Client: My target is a response regulator transcription factor from Anaerolineae, possibly a single domain: MQLQIAFETKQQSPLSSREWDILLLLAEDYSNAQIARHLVISQHTVKVHLRHIFEKLEAQSRLGVVLLALRRGWLTLV

The starting binder is a nanobody, numbered sequentially along its chain: DVQLQESGGGLVQAGGSLRLSCAASGSILSLVIVGWWRQAPGKEREFVARIIGYESKGLADSVKGRFTISIDSAENTLALQMNRLKPEDTAVYYCFAVRGRDYWGQGTQVTVSS

Backbone model:
């Protein structure tokens, strides 16, 4: 399965730039440690960003965030 | 699988410029992250630059203002333009990509003489 980001992203998302980067890595099924490594930040910082993403999107899980992104057209399955 | 091949490394004098390229076996625009890491002798591999979602660029503080990262979609390549090179930029430079897992190139040597 290959996820592909929508080419015309309207800037109506409540996510910050860093939160958006984290969303993309969640969609690649990366752990917090892997996200931290790739973004060169601490795992604690990743967890803080995840909490904010969950609050902003009213999601209860990493899967819920990814599913919401797919429904909103922010991500497309290829 | 994604195969990455770096080119453009070499020897250059301090203050000079060098352009690295990375060819990908599939469409580079399908990769969630593309970027560059480097490893100097006796040191850990360190982040240099990346593009996330083909739009969001990030560079290490040590290279900001000197290095530029870009995608050439027509050539299906990732590029790293390195200007005002310093001896401390000497390292093996690795092309890096993410799509479901990490992919690394074999590396290209960049040597900056004083």

Where does it sit?

Consultant: On a largely helical surface including target Asp21, Leu25, Glu28, His38 and Leu39, plus nearby Phe7 and Tyr30. All structures and outcomes here are computed, with no measurements behind them.

Client: In the binder, CDR2's Tyr54 rests against target Phe7, and CDR3's Gly100 hydrogen-bonds through its backbone to target Glu28. How do you rate Tyr54 to Pro with Gly100 to Ser?

Consultant: Harmful to binding, most likely. The candidate has no reliable placement. Lost aromatic packing or altered loop geometry could be responsible.

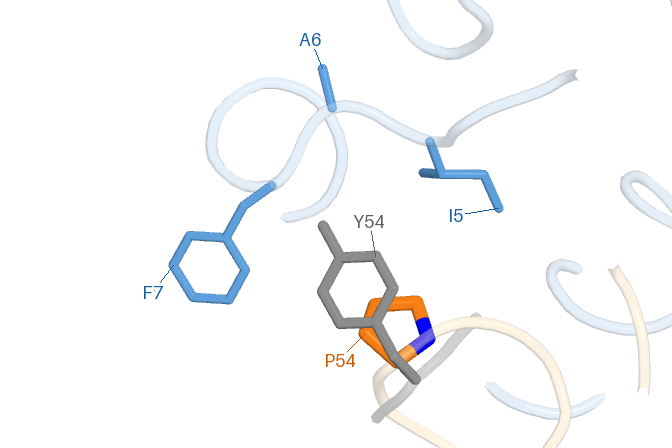
Tyr54 to Pro, with the old side chain gray, the new orange, and target Ile5, Ala6 and Phe7 blue. The close-ups each come from a single predicted structure, whose polar contacts are dashed; some don't hold up in repeat predictions, and the text doesn't count them.

Client: Ile33 in CDR1 touches target Leu25 and His38. Is Ile33 to Met worth pursuing?

Consultant: Yes, it is predicted to bind far better and becomes the parent for subsequent replacements. Met33 lies against target His38, and binder Val98 gains contact with target Glu28. A flexible, unbranched chain probably fits more comfortably.

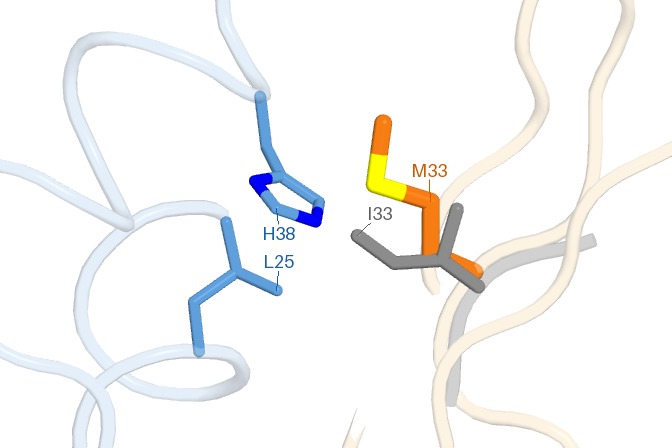
Ile33 to Met beside target Leu25 and His38.

Client: In CDR2, Arg50 touches target Leu39 near target Arg18, while Tyr54 meets target Ile5 and Phe7. Categorise Arg50 to Gln with Tyr54 to Arg.

Consultant: Affinity-enhancing, by prediction, so both carry forward. Gln50 hydrogen-bonds to the backbone of target His38, and Arg54 to that of target Phe7 while packing against it. Binder Val32, Ile52 and Glu55 gain contacts with target Phe7, Leu39 and Thr9, respectively. Removing repulsion between arginines may help, but neither replacement can be credited alone.

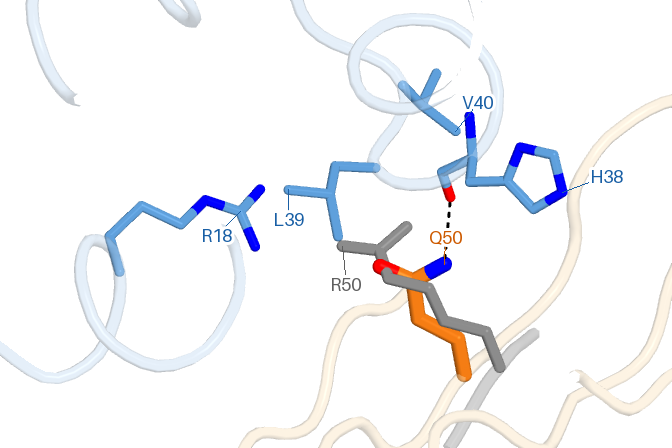
Arg50 to Gln with target Arg18, His38, Leu39 and Val40.

Client: In this parent, Met33 touches both target Leu25 and His38. Rate Met33 to His.

Consultant: Very harmful, most likely. No convincing bound arrangement emerges, perhaps because a rigid, polar ring cannot adapt as methionine does.

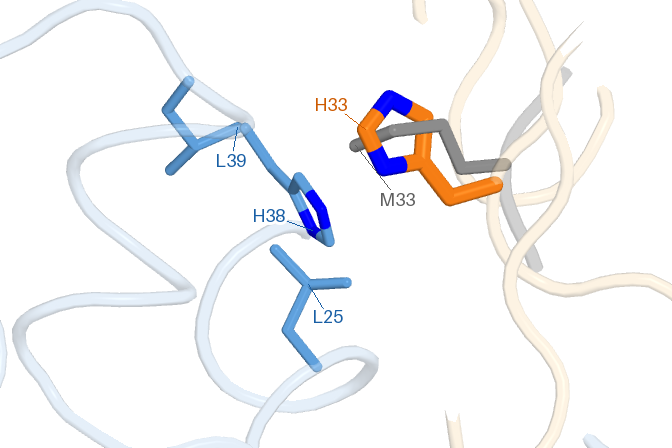
Met33 to His near target Leu25, His38 and Leu39.

Client: Is Met33 to Ile with Gln50 to Met worth pursuing? Both parent residues engage target His38.

Consultant: No, predicted binding is far worse, with no dependable placement. Restoring the branched chain and removing glutamine's hydrogen-bonding amide could both contribute.

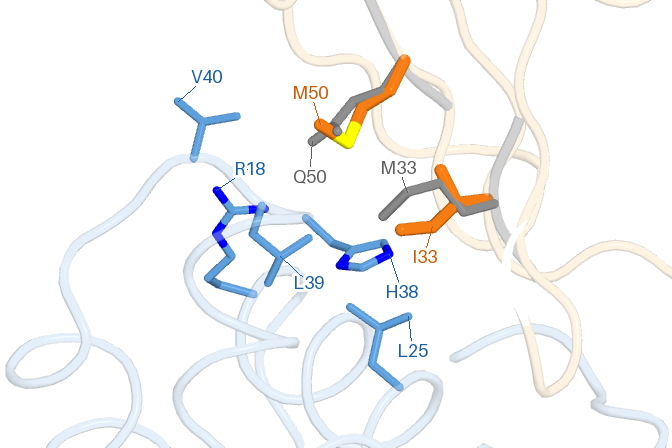
Met33 to Ile and Gln50 to Met, overlaid on the parent's pose, with target Arg18, Leu25, His38, Leu39 and Val40.

Client: Leu29 in CDR1 only grazes target Phe7. Categorise Leu29 to Asn.

Consultant: Roughly affinity-neutral in the prediction, so the parent stays. Asparagine makes equally marginal contact, suggesting this side chain contributes little.

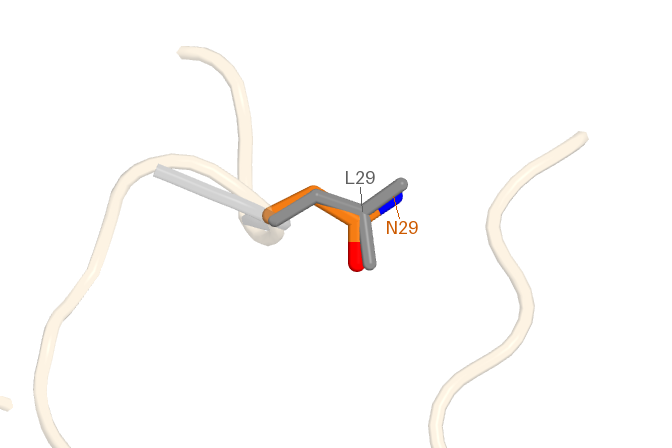
Leu29 to Asn, with no target residue close enough to draw.

Client: CDR2's Ser56 hydrogen-bonds to target Asp21, and CDR3's Val98 leans on target Tyr30. Rate Ser56 to Asn with Val98 to Leu.

Consultant: Very harmful, most likely. Asn56 hydrogen-bonds to target Ser17 and Asp21, and Leu98 touches target Glu28 and Tyr30. However, binder Asp102 loses its backbone hydrogen bond to target Tyr30 and its packing against target His38, while binder Glu55 leaves target Thr9. The larger residues may gain local contacts by displacing their neighbours.

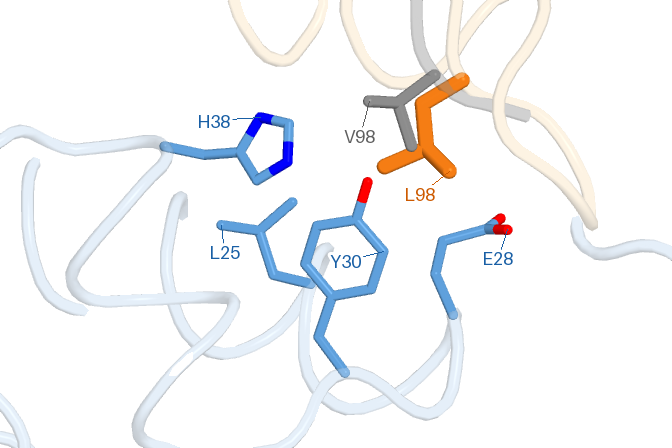
Val98 to Leu among target Leu25, Glu28, Tyr30 and His38.

Client: Gly58 in CDR2 has no lasting target contact. Is Gly58 to Gln worth pursuing?

Consultant: Not for binding, which is predicted to be about unchanged. Glutamine hydrogen-bonds to the backbone of target Leu39, but that may only repay the cost of ordering and dehydrating it. Glycine stays.

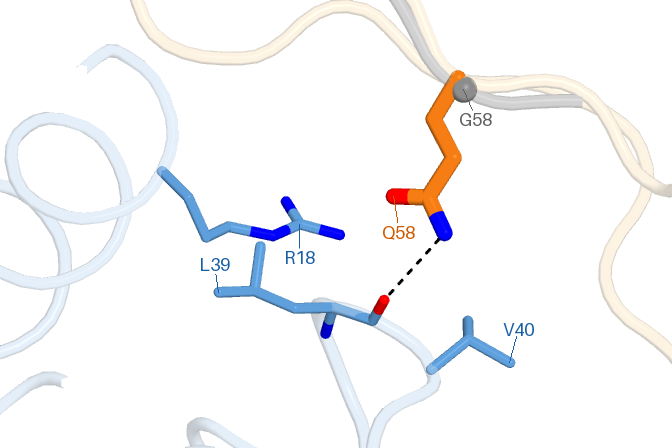
Gly58 to Gln near target Arg18, Leu39 and Val40.

Client: Categorise Val98 to Phe, at the contact with target Tyr30.

Consultant: Strongly affinity-reducing, by prediction. The candidate cannot be placed with confidence, and I suspect the ring is too bulky.

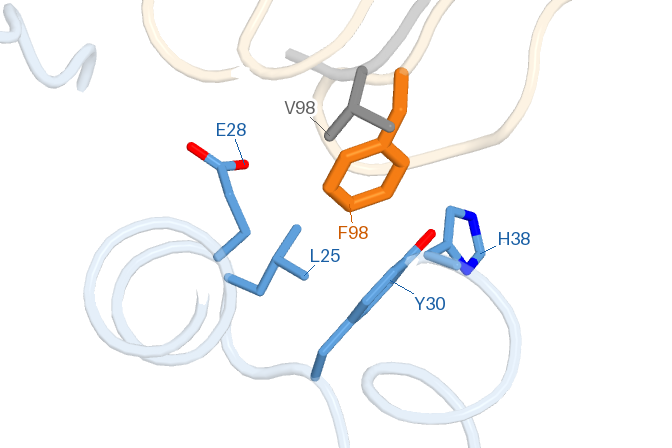
Val98 to Phe with target Leu25, Glu28, Tyr30 and His38.

Client: Rate Leu29 to Asn with Ser56 to Asp. The leucine skims target Phe7, and the serine hydrogen-bonds to target Asp21.

Consultant: Beneficial, most likely, and this becomes the parent. Asp56 forms a salt bridge with target Lys10, despite lying against the like-charged target Asp21. Binder Glu55 also gains packing on that lysine and a hydrogen bond to its backbone. Asn29 remains peripheral and is neutral alone, so Asp56 probably drives the gain.

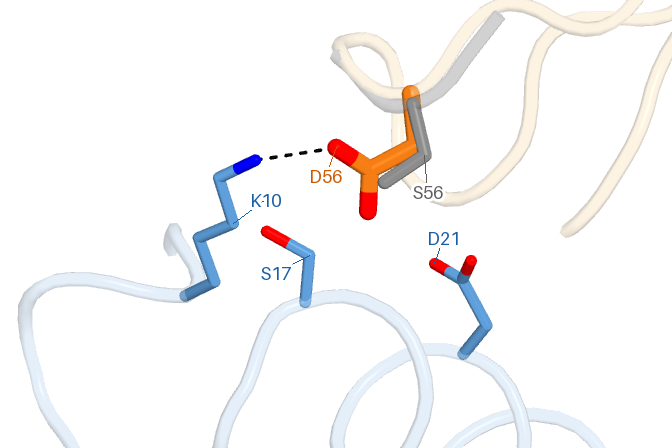
Ser56 to Asp beside target Lys10, Ser17 and Asp21.

Client: CDR2's Glu55 now touches target Thr9 and Lys10, bonding to the latter's backbone. Is Glu55 to Asp worth pursuing?

Consultant: No, it is expected to bind worse. Asp55 holds no steady contact, and binder Asp56 loses its packing and salt bridge with target Lys10. The charge is unchanged, so reach seems to matter.

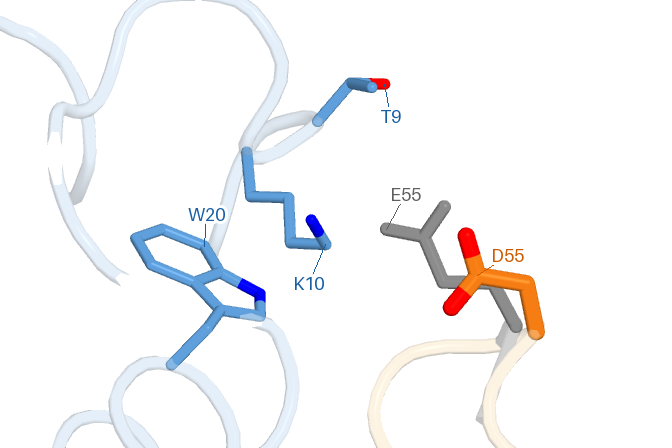
Glu55 to Asp near target Thr9, Lys10 and Trp20.

Client: Leu31 in CDR1 just brushes target Phe7. Categorise Leu31 to Val.

Consultant: Affinity-reducing, as modelled. Valine brushes the same residue, yet binder Glu55 loses its hold on target Thr9 and Lys10. The local contacts do not explain this.

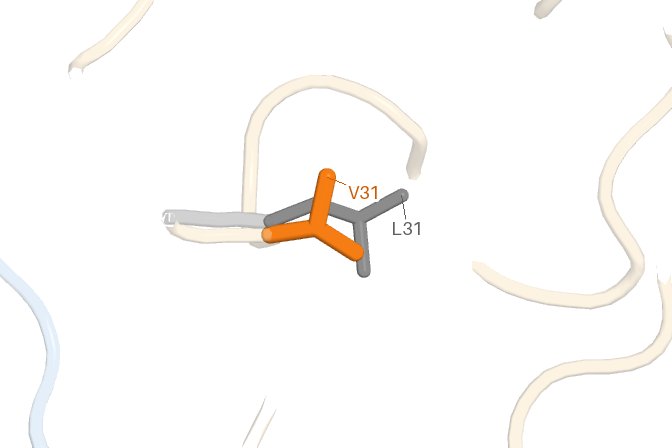
Leu31 to Val, with no target residue near enough to show.

Client: Binder Arg54 packs against target Phe7 and bonds to its backbone, while Gly100's backbone bonds to target Glu28. Rate Arg54 to Ser with Gly100 to Asp.

Consultant: Very harmful, most likely, with no trustworthy complex. Serine may be too short, and aspartate may repel target Glu28, but the effects cannot be separated.

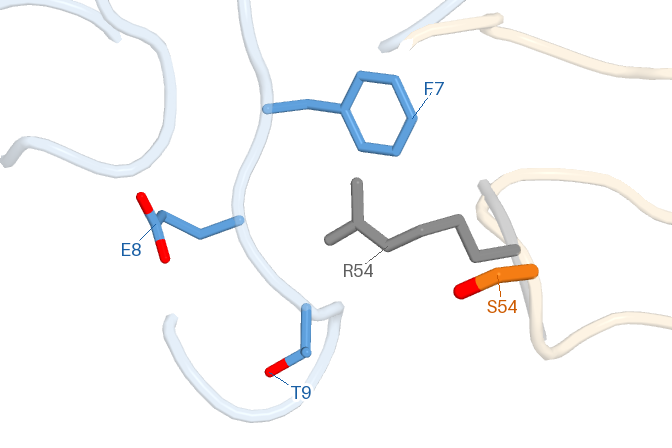
Arg54 to Ser, overlaid on the parent's pose, with target Phe7, Glu8 and Thr9.

Client: Is Met33 to Ser worth pursuing, where methionine meets target Leu25 and His38?

Consultant: No, computed binding is far worse. Serine makes no persistent contact, probably leaving a gap over this patch.

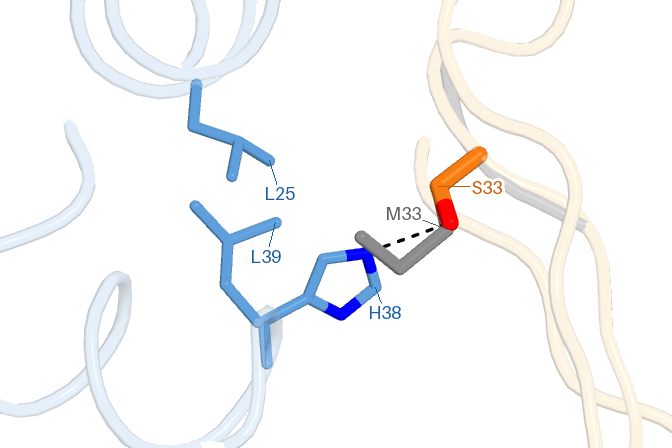
Met33 to Ser with target Leu25, His38 and Leu39.

Client: Categorise Met33 to Lys with Gly100 to Ala, at that same patch and the backbone bond to target Glu28.

Consultant: Strongly affinity-reducing in the prediction. No reliable arrangement appears. Burying lysine's charge is a plausible cost, though alanine could also disturb CDR3.

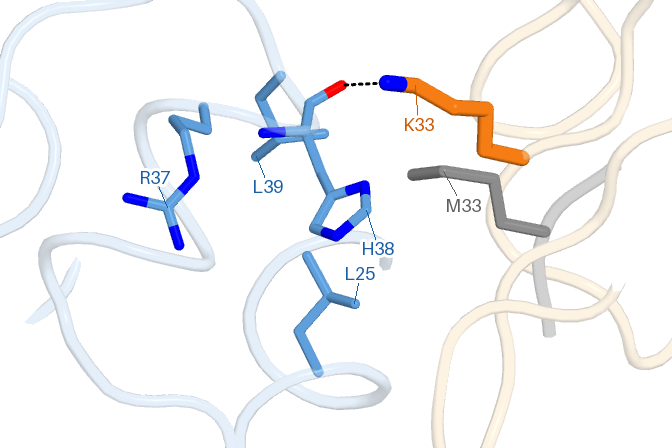
Met33 to Lys among target Leu25, Arg37, His38 and Leu39.

Client: Rate Gly100 to His alone, again where the backbone bonds to target Glu28.

Consultant: Harmful, most likely. The hydrogen bond survives, so contacts offer no clear explanation. The loop may prefer glycine's small size or backbone freedom.

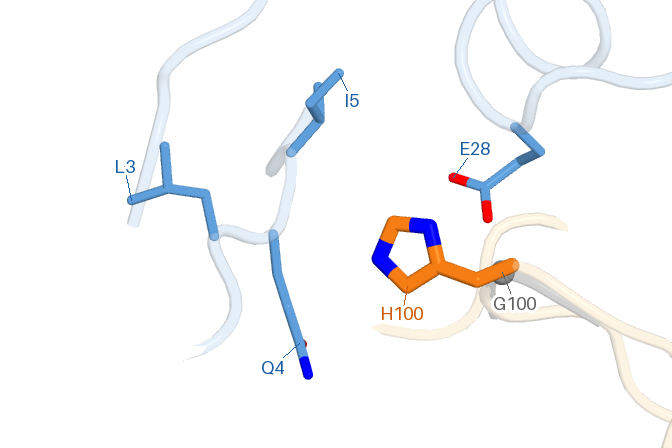
Gly100 to His near target Leu3, Gln4, Ile5 and Glu28.

Client: Which design is best overall?

Consultant: The current parent, combining Leu29 to Asn, Ile33 to Met, Arg50 to Gln, Tyr54 to Arg and Ser56 to Asp. Its interface is confidently modelled, and its predicted binding is far better than the start's. Its sequence is: DVQLQESGGGLVQAGGSLRLSCAASGSINSLVMVGWWRQAPGKEREFVAQIIGREDKGLADSVKGRFTISIDSAENTLALQMNRLKPEDTAVYYCFAVRGRDYWGQGTQVTVSS

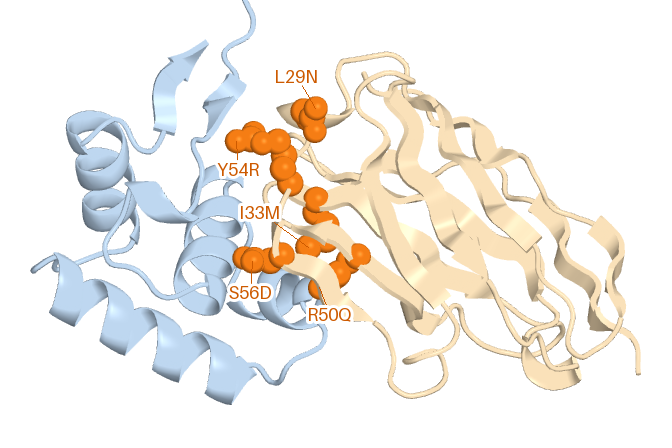
The final complex, with the target pale blue, the binder pale orange, and side chains differing from the start as orange spheres.

Client: What does this target want from a binder?

Consultant: The predictions favor flexible, hydrophobic Met33 against target Leu25 and His38. In CDR2, they favor neutral Gln50 and long Arg54, assessed as a pair, bonding to target backbone, with Glu55's reach and Asp56's negative charge at target Lys10. In CDR3, they favor compact Val98 against target Tyr30 and Gly100 beside target Glu28.

Binder Val32, Phe47, Ile52 and Phe96 supply further packing, and Asp102 hydrogen-bonds to target Tyr30 and His38, though no candidate varies these five.

In the binder, the predictions argue against small, branched or polar residues at 33, extra bulk at 98 or 100, and shortening Glu55 or Leu31. An added hydrogen bond alone does not guarantee better predicted binding.